# Nanobody mutations at the interface with a RelE/ParE family toxin

The target is a type II toxin-antitoxin system toxin of the RelE/ParE family, from a Verrucomicrobiota bacterium.

Target sequence, possibly one domain of the protein: MEPWKIVFDEAAFHLFTASSAFERRKLLDAFADLRTNPQRDADYEGKDAAGRILSVWAMRPFLITYWLDSFISEIRIVNIEKIKY

The binder is a 119-residue nanobody (VHH).

Starting sequence: QVKLQESGGGLVQPGESLTLSCAVSVRISSLLSVGWYRQAPGKQREMVASIARSGSIKYLDSVKGRFTVSRDNTKNTVKLQMNSLKPEDTAIYYCNAVGPEGEWSRRYWGQGTQVTVSS

The target site comprises a strand running from K5 to F8, helical residues including F13, F16, R25 and L28, strand residues E74 and R76, and loop residues including E2, F71 and I72. The binder's CDR3 lies along the first strand and reaches the helices, while CDR2 faces the loops. Numbering is sequential along each chain rather than by an antibody scheme.

All structures, and every gain, loss or lack of change described here, are computed estimates rather than measurements. Each round mutates the best design so far, called the template, and is compared with it.

## CDR2 and CDR3 across the site

Round 1 combines Y59→Q and E103→Y. Binder Y59 in CDR2 grazes target F71, while E103 in CDR3 forms a salt bridge with target R25 and rests against L28. The variant ranks far worse and cannot be placed with confidence. Tyrosine cannot replace the salt bridge, but the two mutations are not tested separately.

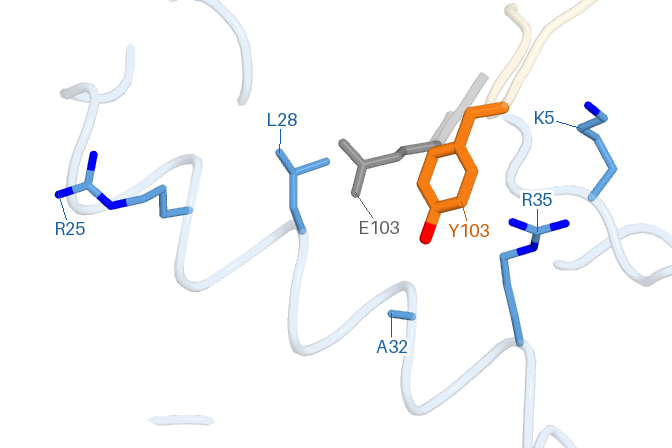
E103→Y near target R25 and L28, with the old side chain in gray, the new one in orange and target residues in blue. Here and below, any dashes link polar atoms that lie close in one sampled model; the text goes by what most predictions agree on, which may be fewer bonds.

Round 2 pairs S54→M with R106→K. Binder S54 hydrogen-bonds to target E2, and R106 lies against target F13. Predicted affinity is much lower, and no reliable complex emerges. Methionine lacks the hydroxyl and lysine lacks arginine's flat guanidinium group, though which change matters is unresolved.

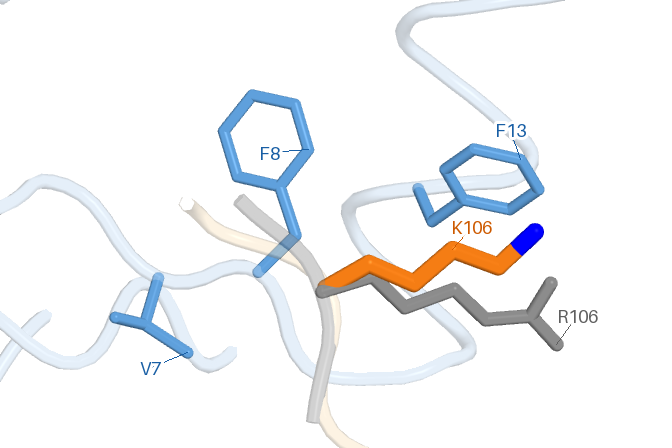
R106→K, laid onto the earlier design's pose, near target V7, F8 and F13.

Round 3 introduces E103→D and S105→T. Binder E103 pairs with target R25, while the backbone of S105 hydrogen-bonds to that of target I6 and F8. The combination is predicted to diminish binding sharply, leaving the pose uncertain. The shorter aspartate may struggle to reach R25, and threonine adds a branch beside the paired backbones.

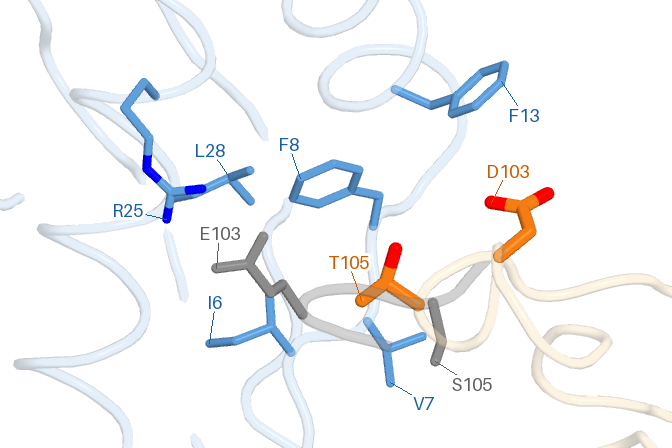
S105→T and E103→D, laid onto the earlier design's pose, near target I6, F8, R25 and L28.

Round 4 tests A52→N with S105→N. Binder A52 only brushes target E2, and S105 pairs with the target strand. This variant ranks worse and has no dependable pose. Asparagine may crowd the strand at position 105, although the CDR2 mutation could also contribute.

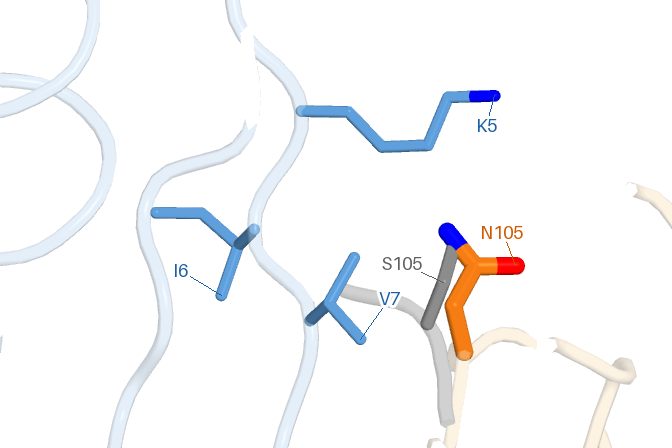
S105→N beside target K5, I6 and V7.

Round 5 makes A52→F alone, again replacing the alanine that brushes target E2. The mutation is predicted to boost binding and enters the template. F52 packs against target E2 and I72, suggesting that the ring fills space a methyl group leaves open.

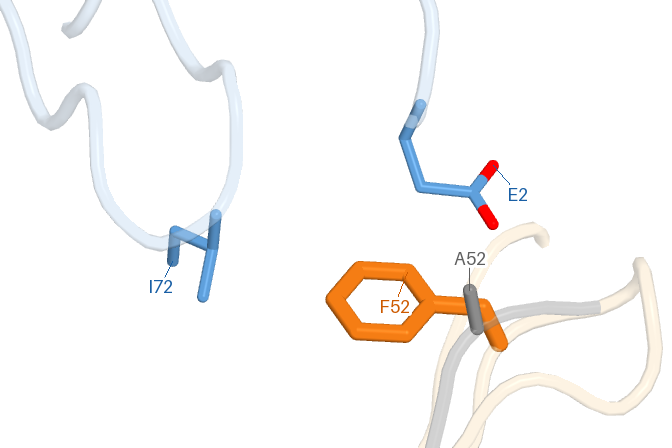
A52→F with target E2 and I72.

## CDR3 along the target strand and helices

In round 6, R106→G removes the binder side chain that rests on target F13. The result is expected to be a much weaker binder, with no confident placement. Glycine probably leaves F13 uncovered and may also loosen the loop.

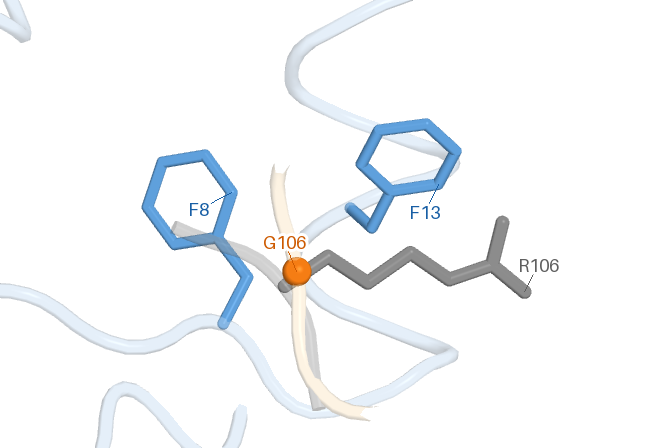
R106→G, laid onto the earlier design's pose, near target F8 and F13.

Round 7 tests W104→D. The binder's tryptophan sits among target I6, F8, F13, F16 and L28. The mutation is predicted to be strongly deleterious, and the binding mode becomes uncertain. A small, charged side chain likely neither fills this hydrophobic pocket nor tolerates burial in it.

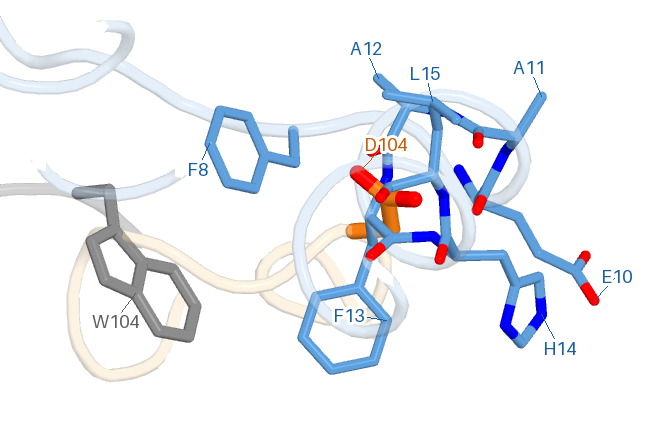
W104→D, laid onto the earlier design's pose, near target F8, E10 and F13.

Round 8 introduces R107→S. In the template, binder R107 forms a salt bridge with target E74 and a backbone hydrogen bond with F8, but also lies near the like-charged R76. The variant ranks far worse and lacks a trustworthy pose. The attraction to E74 appears to outweigh any repulsion from R76.

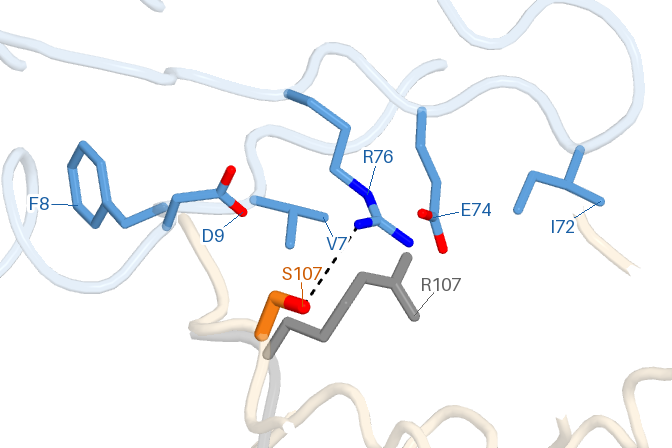
R107→S near target F8, E74 and R76.

Round 9 isolates S105→T, at the binder residue whose backbone pairs with target I6 and F8. Predicted affinity is far lower, with no well-defined complex. This mutation alone could therefore account for round 3, leaving the effect of E103→D unknown. Threonine usually suits strands, so the likely problem is local crowding by its extra methyl group.

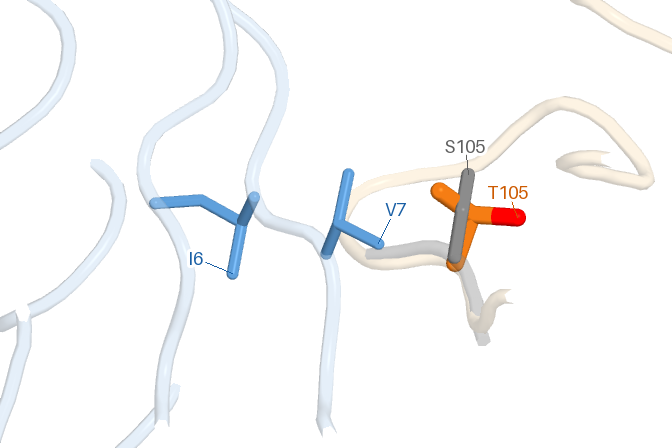
S105→T beside target I6 and V7.

Round 10 combines F52→N and W104→M. Binder F52 contacts target E2 and I72, and W104 occupies the hydrophobic pocket. The pair is predicted to diminish binding greatly, and the model settles on no reliable arrangement. Both mutations remove an aromatic packing surface, so either could be responsible.

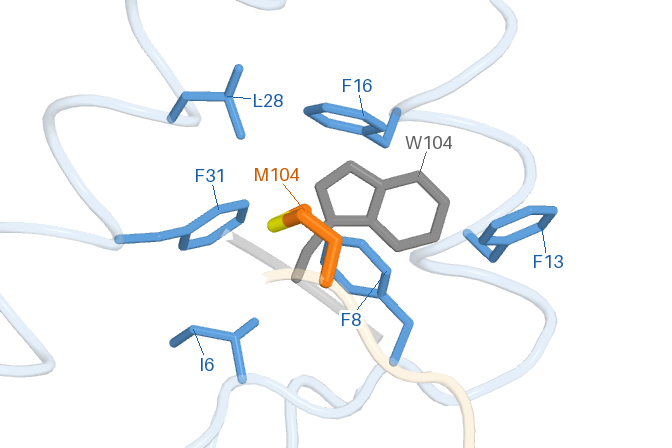
W104→M among target I6, F8, F13, F16 and L28.

## CDR2 and the target loops

Round 11 makes K58→I. Binder K58 lies along target F71 and hydrogen-bonds to its backbone. The variant is expected to bind much more weakly and cannot be positioned reliably. Lysine seems to suit this spot by combining a long aliphatic stem with a hydrogen-bonding tip, which isoleucine lacks.

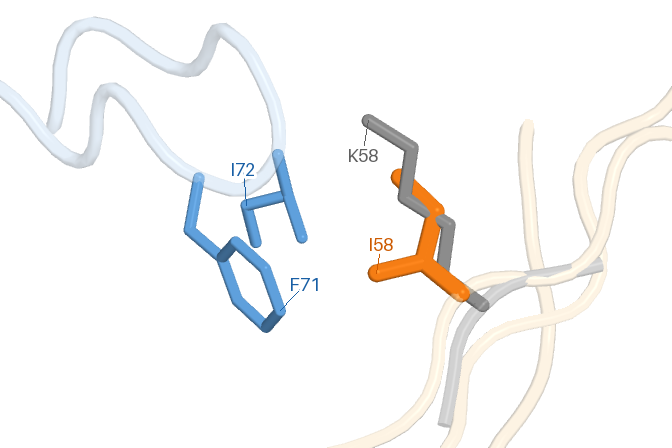
K58→I near target F71 and I72.

Round 12 tests S54→H, replacing the binder serine that hydrogen-bonds to target E2. The mutation is predicted to be neutral, and the template keeps serine. H54 makes no persistent target contact, while the binder's framework Q44 gains packing against target R52. The serine's hydrogen bond thus appears dispensable, and its loss alone is unlikely to explain round 2.

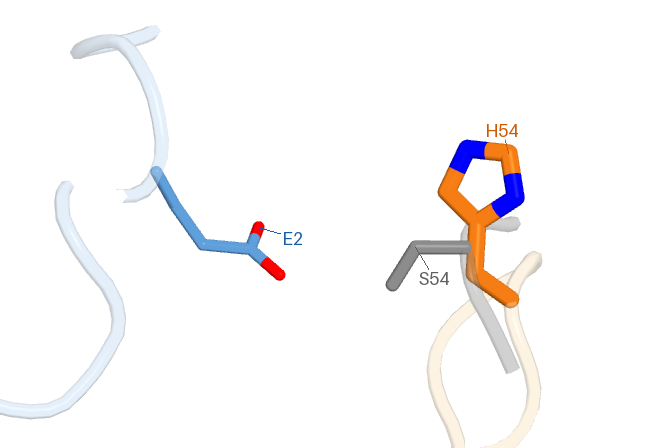
S54→H near target E2.

Round 13 introduces S50→T at a binder position with no consistent target contact. The variant ranks better and becomes the template, now carrying T50 and F52. T50 only grazes target I72, which hardly explains the gain. The threonine may instead help to support CDR2.

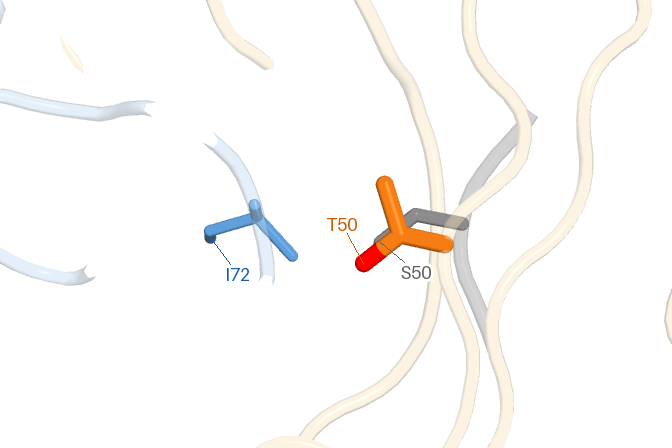
S50→T near target I72.

Round 14 applies F52→A, restoring the starting residue in place of the binder ring that contacts target E2 and I72. Predicted affinity is much lower. Alanine loses I72 and barely reaches E2, which agrees with round 5 and suggests that T50 cannot substitute for the ring.

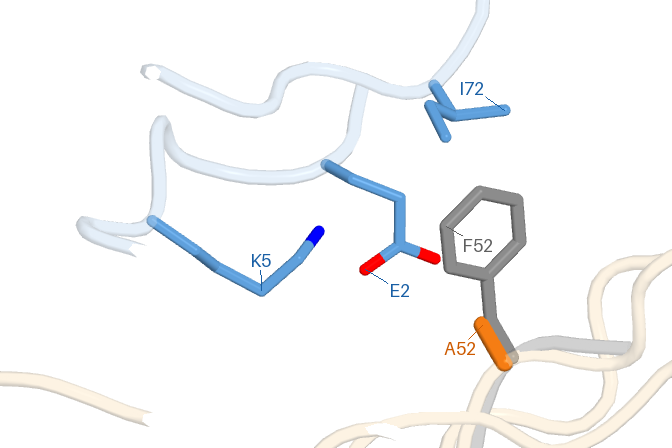
F52→A with target E2, K5 and I72.

## The strand, the aromatic patch and their surroundings

Round 15 combines L32→V in CDR1 with R106→Y. Binder L32 packs against target K5, and R106 against target F13. The pair is predicted to be beneficial, and both mutations join the template. V32 retains the K5 contact, Y106 spreads across target F8, E10 and F13, and binder E101 gains a salt bridge with K5. Broader packing and the new charge pair are both plausible causes, so neither mutation can be credited alone.

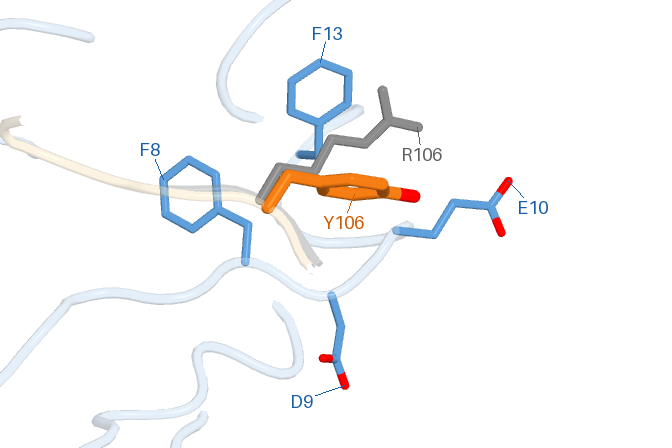
R106→Y with target F8, E10 and F13.

Round 16 tests Y59→F, at the binder residue that lightly touches target F71. Predicted affinity is essentially unchanged, and tyrosine is retained. F59 makes the same marginal contact, suggesting that the hydroxyl contributes little.

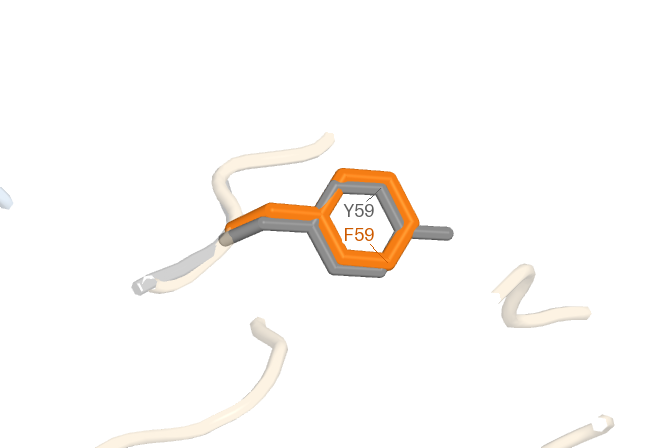
Y59→F, with no target residue close enough to be drawn.

Round 17 pairs W104→M with Y106→H. Binder W104 fills the hydrophobic pocket, while Y106 covers target F8, E10 and F13. The variant ranks far worse. M104 keeps only target F16, and H106 holds F8 and F13 but loses E10. The underfilled pocket is a likely cause, though histidine may share the responsibility.

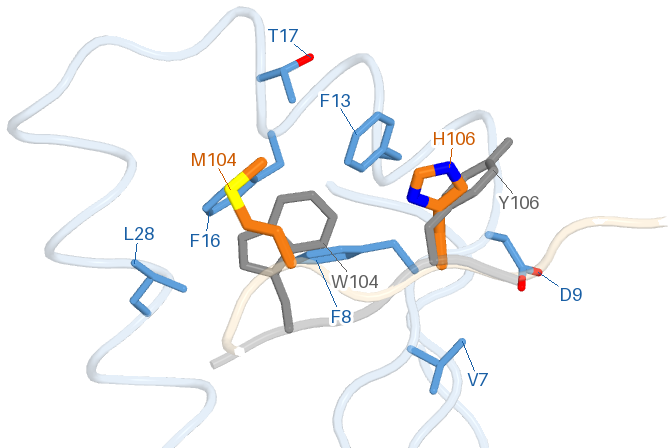
W104→M and Y106→H near target F8, F13, F16 and L28.

Round 18 makes Y106→V, replacing the binder ring that lies over target F8, E10 and F13. The variant ranks about level with the template, which keeps tyrosine. Valine reaches the same residues, and binder R107 regains a backbone hydrogen bond with F8. Nonpolar packing appears sufficient here, even without a ring.

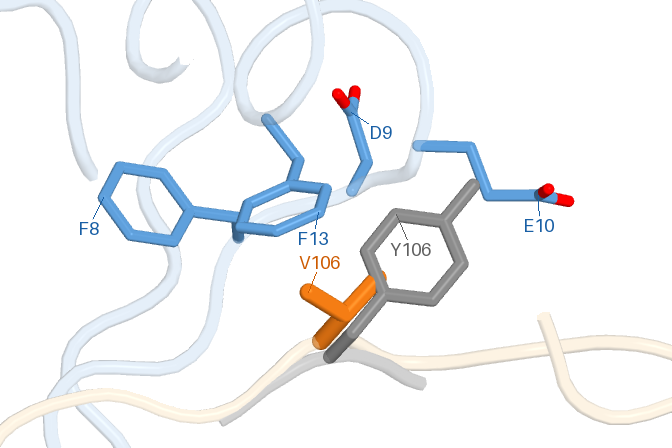
Y106→V with target F8, E10 and F13.

Round 19 introduces S105→I, where the binder backbone pairs with target I6 and F8. The mutation is predicted to diminish binding substantially. I105 packs against target K5 and keeps the F8 hydrogen bond, but the bond to I6 disappears, as does the contact between binder W104 and I6. As with threonine and asparagine, added bulk may disturb the close strand pairing.

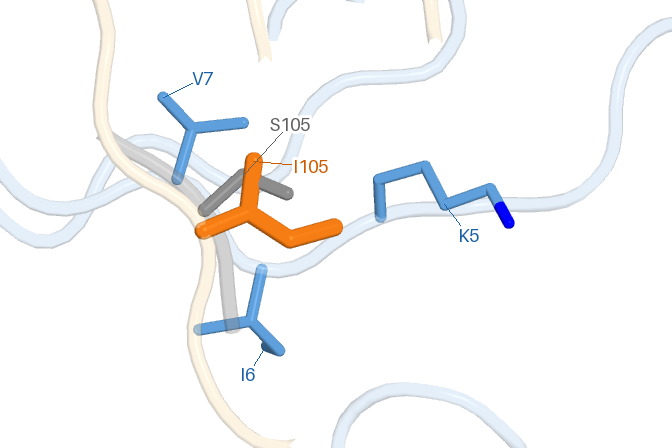
S105→I beside target K5, I6 and V7.

## The assembled interface

The best design is the round 15 template, carrying L32→V, S50→T, A52→F and R106→Y. It ranks far better than the starting nanobody, and its interface is predicted with confidence.

Final sequence: QVKLQESGGGLVQPGESLTLSCAVSVRISSLVSVGWYRQAPGKQREMVATIFRSGSIKYLDSVKGRFTVSRDNTKNTVKLQMNSLKPEDTAIYYCNAVGPEGEWSYRYWGQGTQVTVSS

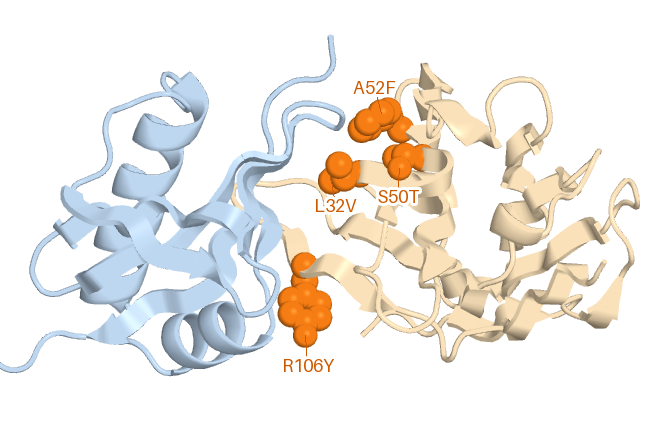
The final complex, with the target in pale blue, the binder in pale orange and side chains that differ from the start as orange spheres.

The predictions favor a CDR3 that pairs closely with target I6 and F8 through a small serine at binder position 105, with tryptophan at 104 filling the adjacent hydrophobic pocket. Position 106 needs a side chain that packs over target F8 and F13, and tyrosine and valine serve about equally. Arginine at 107 is favored opposite target E74. Binder E103 and E101 pair with target R25 and K5, although their separate contributions are not established.

In CDR2, the predictions favor phenylalanine at 52 against target E2 and I72, threonine at 50, and lysine at 58 along target F71. Histidine at 54 and phenylalanine at 59 appear tolerated. The changes they disfavor are added bulk at 105, smaller or charged replacements at 104, glycine at 106, alanine at 52, and removal of the long basic side chains at 58 and 107.